The target is phenylethanolamine N-methyltransferase from Galeoidea: MDVGSSPLWDLRHLFQTDTEFVSFREKWQEKEKKLRDSIKQVLKCDVHQNNPLHPVELEPVDCLMTSLCLEAACKDKAAYCTAVRNVTSLLKPGGMLIMITVLNETFYTVDKHKFSCLKFDQAFLEKTLKEAGYEIEQLENFIIPKTINTISDCDAAIFLVARKKECFVLNQ

The starting binder is a nanobody, numbered sequentially rather than by an antibody scheme: QVQLVESGGGLVQAGGSLRLSCAASGFTSMVLILAWYRQAPGKEREWVAAISLLYGETKYADSVKGRFTISRDNAKNTVYLQMNSLKPEDTAVYYCYVNSKGEYWGQGTQVTVSA

Folding the sequences together gives this model.
């Protein structure tokens, strides 16, 4: 099972319902049920394609949410940077990215199956987002003690909110 | 203020069952892991069961697999440990644990399993 190919319905759902969500990140568990009830469409997504929803073309959205996807889908940092740019194309200029990811994780387990994951630190994450045209508005680091983390080898989880910079077309 | 309050402990005969509850309140950040630990007299506290909310997975210590079930009631902010087929070796103080921005522990509830 390839967790890096997350179900597309999460992305489409969040694109359609972003206006009230961002202020309630501490209630993630309660919000999951509300989001499932609001799903309008499920699409195949391949973050390695320029249009991740190919062949479907959607109008750019106000909010993109991703959770534990890109670090599982990418085998190296170059692929990660490309995947970030690809998914960013789905977002309007001035739009918002909400991301949950993990730091320094090399594997995670689903049931009894172990899957590889791209290892990176917070500095790389922040640099990649800034180079992709984001301003990070909020970032929270949640340390996960090794003694309790039985699913993966990550050091921490990251919750962040970032804003895609406005794009300007210059007639020069 | 974060508070974790355990209940449901007590004295039970071997082969019996108990259900522990942990009422959680005061969390203002993302909760990553919910767990139960236990500590027998004179021994180190040991992990029993956990829910990783980040990955949506549950895990159990080998000594309790098939007998214990960890669960959560989102509406009540309550974590449960259903303990079946109890053995004298399960006698311990059971602690609720939450990982969020930091580690949080309940004060514990005593479980005593008589032969």

The site centres on a target strand bearing Glu140, Phe142 and Ile143, and the following loop through Ile148, Thr150 and Ile151. The binder's CDR1 and CDR3 meet at target Phe142, framework aromatics lie against the loop, and CDR2 reaches target Leu68 and Ile151. Nothing here is measured in a lab: structures and outcomes are all computed predictions. The starting binder is the first baseline.

Let's talk about leucine 32 to lysine, leucine 54 to phenylalanine and serine 100 to asparagine. Together they hurt predicted binding badly. Binder Leu32 normally sits against target Phe142, Ile144 and Ala157, and binder Leu54 against target Leu68. A charge in that greasy patch could be costly, but the mutant has no reliable pose to confirm it.

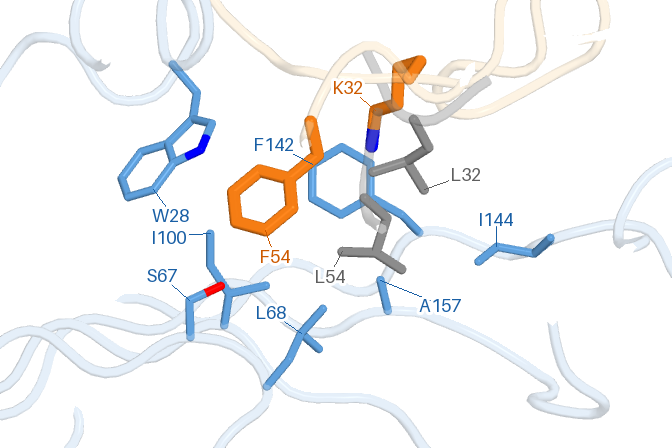
Leucine 32 to lysine and leucine 54 to phenylalanine, overlaid on the earlier pose, with old side chains gray, new ones orange, and target residues including Leu68 and Phe142 blue. Throughout, dashed lines are the polar contacts of just the one model drawn; only those that persist from model to model count as bonds in the text.

The mutant with threonine 28 to tyrosine, isoleucine 33 to tryptophan and glutamate 57 to isoleucine loses much of its predicted affinity. In the baseline, Thr28 has no steady partner, Ile33 touches target Ile148, and Glu57 touches target Val110 and Ile151. The mutant cannot be placed confidently, leaving the cause open.

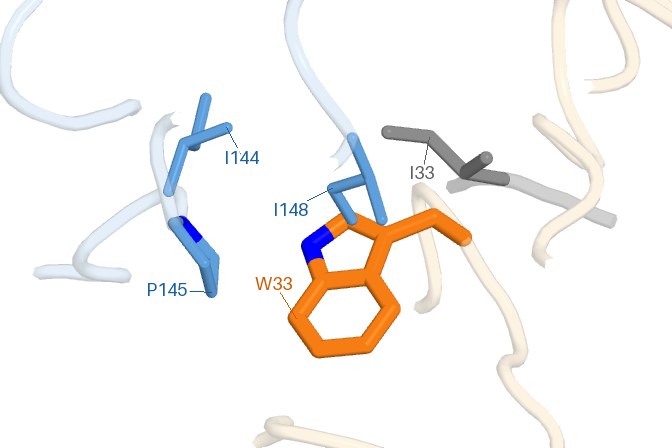
Isoleucine 33 to tryptophan, with target Ile144, Pro145 and Ile148.

If serine 100 to asparagine and lysine 101 to arginine are tested together, they should come out far behind the baseline. In CDR3, Ser100 grazes target Phe142, while Lys101 lies against that ring and forms a salt bridge with target Glu140. Arginine keeps the charge, yet no dependable pose emerges.

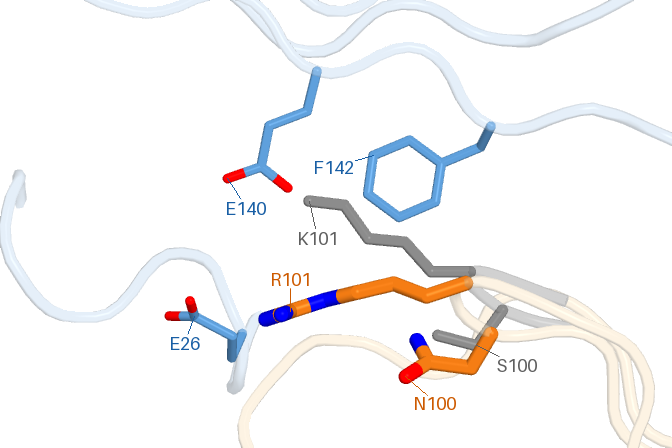
Serine 100 to asparagine and lysine 101 to arginine, overlaid on the earlier pose, with target Glu140 and Phe142.

Versus the baseline, serine 100 to aspartate is predicted to bind far worse. This single change leaves the pose uncertain, although the serine only brushes target Phe142. Perhaps the position needs a small, neutral side chain to hold CDR3 in shape.

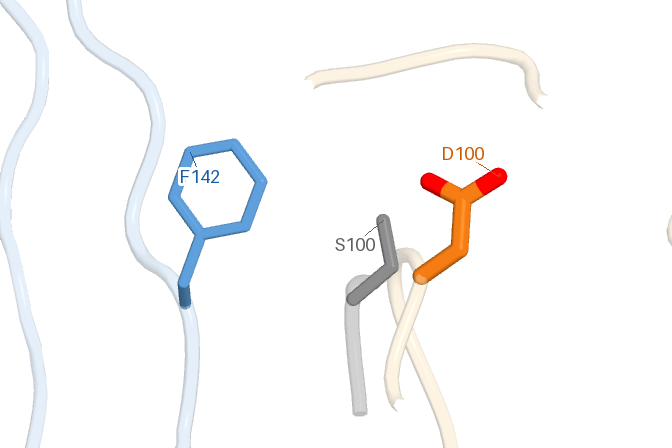
Serine 100 to aspartate, overlaid on the earlier pose, with target Phe142.

Consider serine 52 to alanine, leucine 53 to isoleucine and asparagine 99 to serine. They hurt predicted binding. The two CDR2 residues have little target contact, whereas binder Asn99 hydrogen-bonds to the backbone of target Ile143. A shorter serine might not reach, though the uncertain pose and accompanying changes make that a guess.

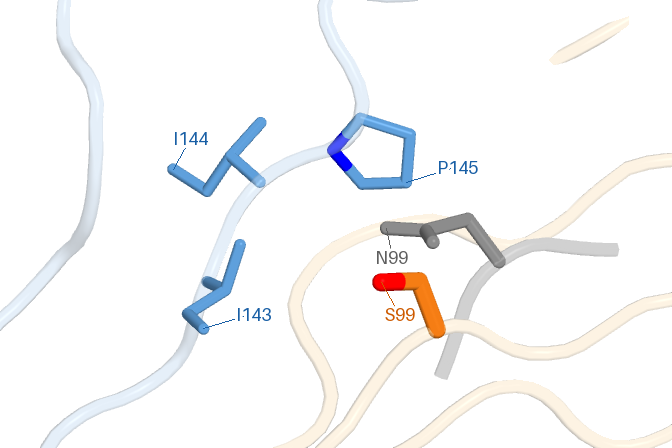
Asparagine 99 to serine, with target Ile143, Ile144 and Pro145.

The alanine 50 to leucine mutant gains a great deal of predicted affinity and becomes the baseline. In CDR2, Ala50 has no steady contact, but leucine reaches target Ile148 and Thr150, plausibly filling a gap beside the loop. The pose shifts: binder Met30 gains target Ile100 and binder Leu54 gains target Ala157, while binder Lys59 leaves target Thr150.

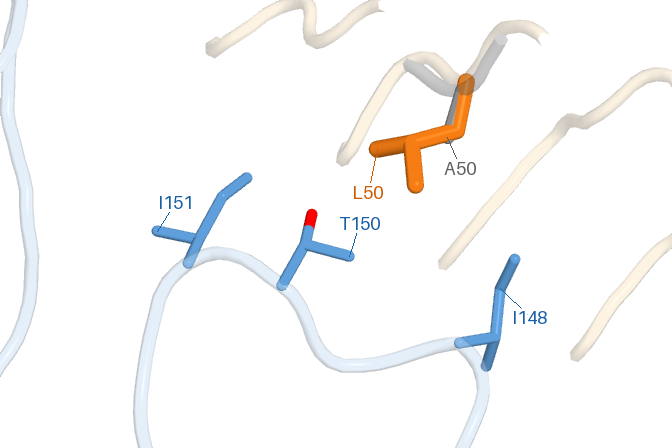
Alanine 50 to leucine, with the old binder overlaid on the new pose, beside target Ile148, Thr150 and Ile151.

If tyrosine 97 to tryptophan is tested, it should fall far behind the baseline. The larger CDR3 ring keeps target Ile148 and adds Pro145, but the binder shifts and its Leu50 loses target Thr150. The added bulk may disturb the fit around the loop.

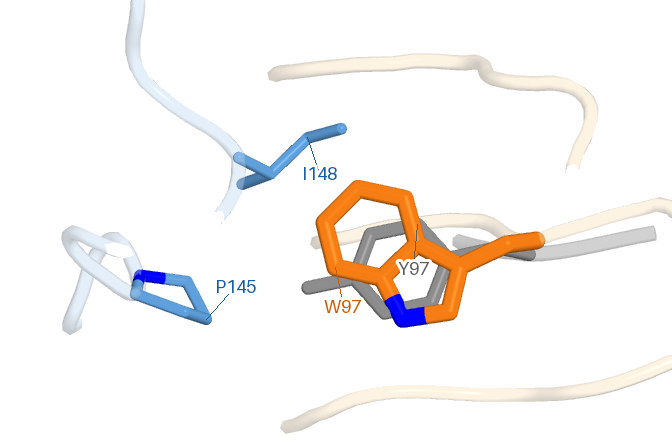
Tyrosine 97 to tryptophan, with target Pro145 and Ile148.

Against the baseline, alanine 35 to glycine, tyrosine 55 to glutamine and lysine 101 to arginine give far worse modelled binding. Binder Tyr55 rests on target Leu68, Tyr108, Ile151 and Ser152, and hydrogen-bonds to target Glu105 and Ser152; binder Ala35 merely grazes target Ile148. Losing the ring is a plausible cause, but no pose is trustworthy and the arginine also appears in an earlier loss.

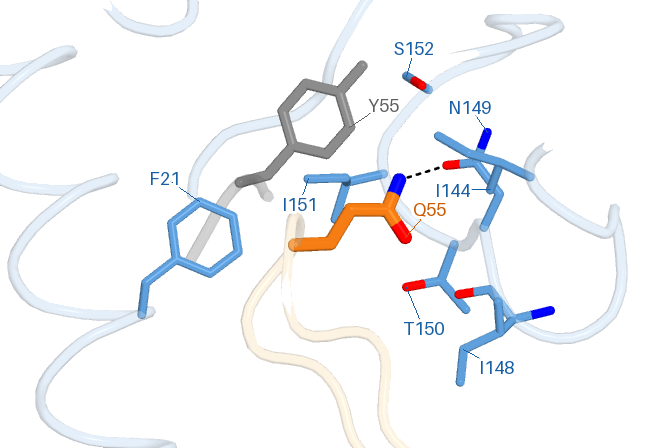
Tyrosine 55 to glutamine, with target Thr150, Ile151 and Ser152.

Let's turn to methionine 30 to proline. It sharply weakens predicted binding. In CDR1, methionine spans target Thr17, Ile100 and Phe142; proline keeps only Phe142 and adds target Phe159. Binder Leu32 also trades target Ala157 for Phe159. The patch seems to suit a long, flexible hydrophobic side chain, and proline may strain the backbone too.

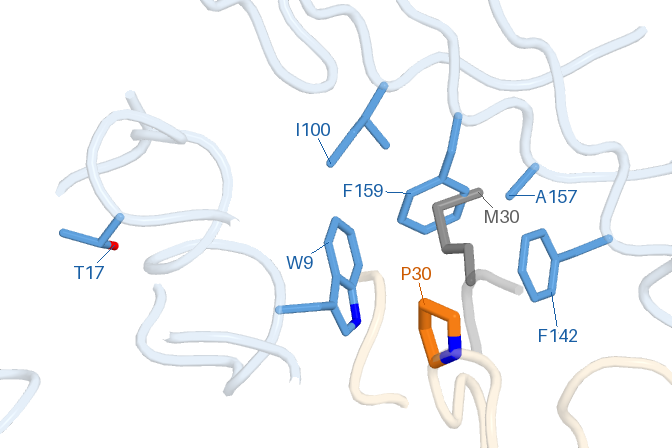
Methionine 30 to proline, with target Thr17, Ile100, Phe142 and Phe159.

The mutant combining leucine 50 to glutamine, serine 52 to tyrosine and tyrosine 97 to glutamate loses heavily in predicted affinity. Binder Leu50 and Tyr97 both cover target Ile148, which polar replacements probably suit poorly. The new tyrosine might also crowd target Ile151, but without a settled pose neither explanation can be checked.

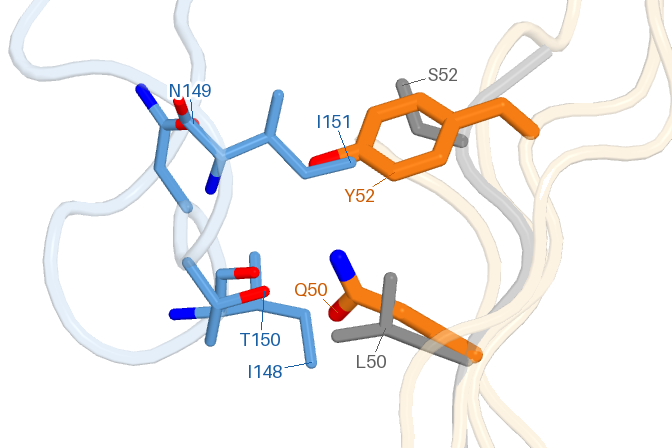
Leucine 50 to glutamine and serine 52 to tyrosine, overlaid on the earlier pose, with target Ile148 through Ile151.

If serine 29 to histidine and serine 100 to threonine are tested, they should come out about level with the baseline. In CDR1, histidine keeps target Phe142 and adds a hydrogen bond to target Glu140. Threonine, like serine, skims target Phe142 and Ile143, and binder Lys101 gains a hydrogen bond to the target's Asn141 backbone. The extra bonds bring no clear benefit, and neither change is kept.

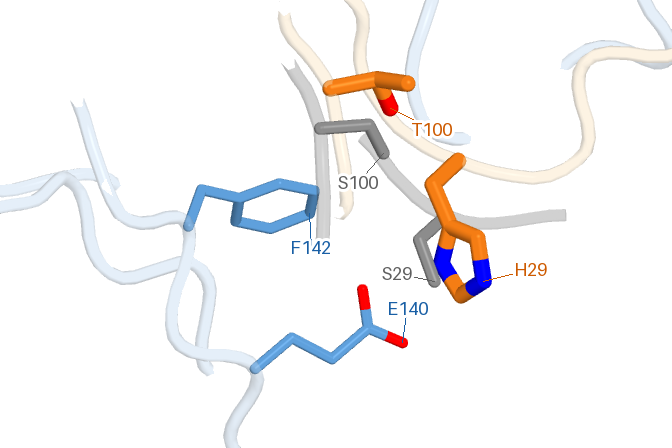
Serine 29 to histidine and serine 100 to threonine, with target Glu140 and Phe142.

Versus the baseline, serine 29 to histidine with isoleucine 33 to tyrosine is expected to bind far worse. Histidine is tolerated in the previous mutant, so suspicion falls on the ring replacing binder Ile33 against target Ile148. It may fit poorly in this background, though no reliable pose shows how.

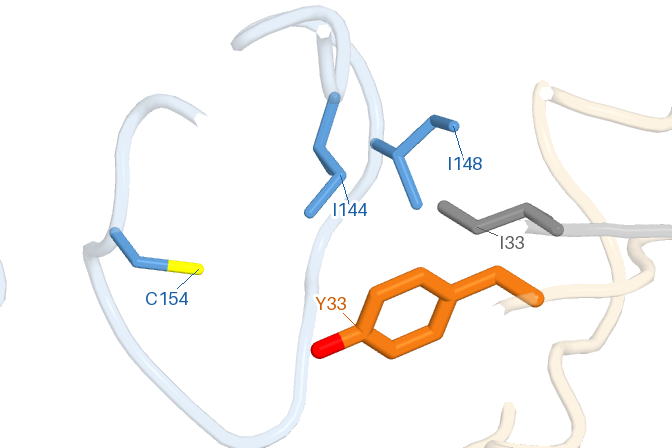
Isoleucine 33 to tyrosine, with target Ile144, Ile148 and Cys154.

Now take serine 29 to histidine with glutamate 57 to glutamine. The pair helps predicted binding and becomes the baseline. Glutamine removes a negative charge near target Asp111, keeps target Ile151 and hydrogen-bonds to the target's Thr109 backbone. Binder His29 and Lys101 again bond to target Glu140 and Asn141, respectively, while in the shifted pose binder Tyr55 loses target Tyr108. Relief of charge repulsion is a reasonable inference, although glutamine is never tested alone.

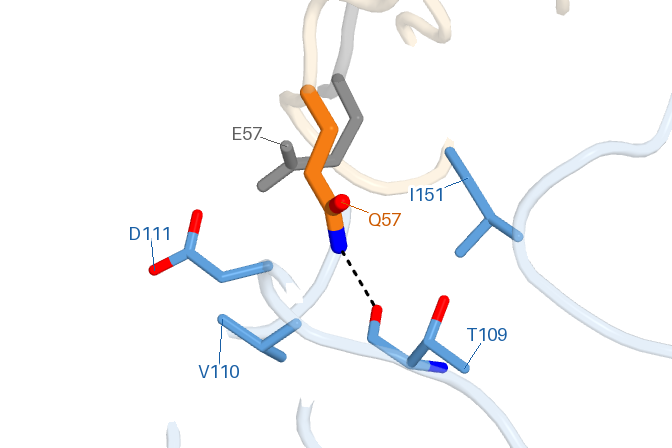
Glutamate 57 to glutamine, with target Thr109, Val110, Asp111 and Ile151.

The mutant with valine 31 to isoleucine, isoleucine 33 to tyrosine and leucine 53 to proline gains predicted affinity, and all three changes carry forward. Where isoleucine meets only target Ile148, tyrosine also reaches target Ile144, Asn149 and Ile151, hydrogen-bonding to Asn149. Binder Ile31 grazes target Trp9 and binder Pro53 rests on it, like their predecessors. The pose shifts, and binder Trp47 loses target Ile148. Given the earlier loss with this tyrosine, its fit probably depends on the other changes now present.

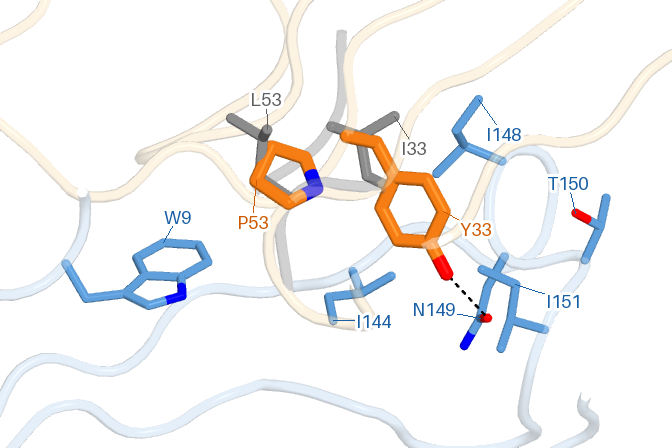
Isoleucine 33 to tyrosine and leucine 53 to proline, with target Trp9, Ile144, Ile148, Asn149 and Ile151.

If proline 53 to alanine and leucine 54 to glycine are tested, they should land far behind the baseline. The proline contacts target Trp9, and the leucine target Leu68 and Ala157. No convincing pose remains, possibly because trimming both removes hydrophobic surface and loosens CDR2.

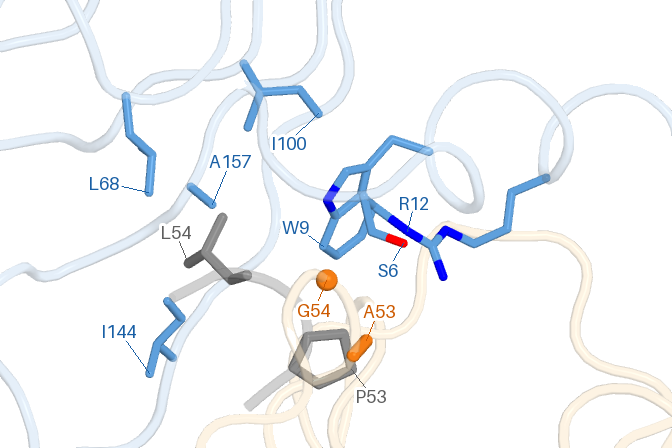
Proline 53 to alanine and leucine 54 to glycine, overlaid on the earlier pose, with target Trp9, Leu68 and Ala157.

The best design carries His29, Ile31, Tyr33, Leu50, Pro53 and Gln57, and is predicted to bind far better than the start: QVQLVESGGGLVQAGGSLRLSCAASGFTHMILYLAWYRQAPGKEREWVALISPLYGQTKYADSVKGRFTISRDNAKNTVYLQMNSLKPEDTAVYYCYVNSKGEYWGQGTQVTVSA

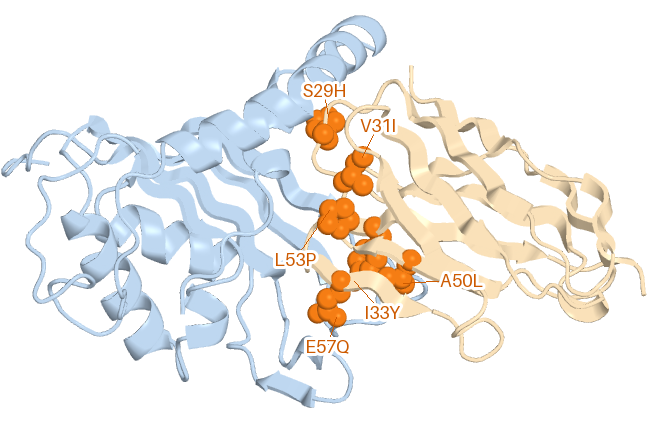
The final complex, with the target pale blue, the binder pale orange and the changed side chains as orange spheres.

The predictions favor hydrophobic cover on the target's Ile148 to Ile151 loop, supplied in this confidently modelled interface by binder Tyr33, Tyr37, Trp47, Leu50, Tyr55 and Tyr97. Leucine at 50 is the clearest individual gain, while tyrosine at 33 appears to depend on context. Around target Phe142 and Leu68, they favor keeping binder Met30, Leu32 and Leu54 large and nonpolar.

They also favor neutral hydrogen-bonding partners: binder Tyr55 for target Glu105 and Ser152, binder Gln57 near acidic target Asp111, and binder Asn99 for the target's Ile143 backbone. Binder position 100 appears best left as serine or threonine. The predictions argue directly against proline at binder position 30, tryptophan at 97 and aspartate at 100, and more tentatively against charging the hydrophobic contacts, trimming CDR2 or replacing binder Lys101 with arginine.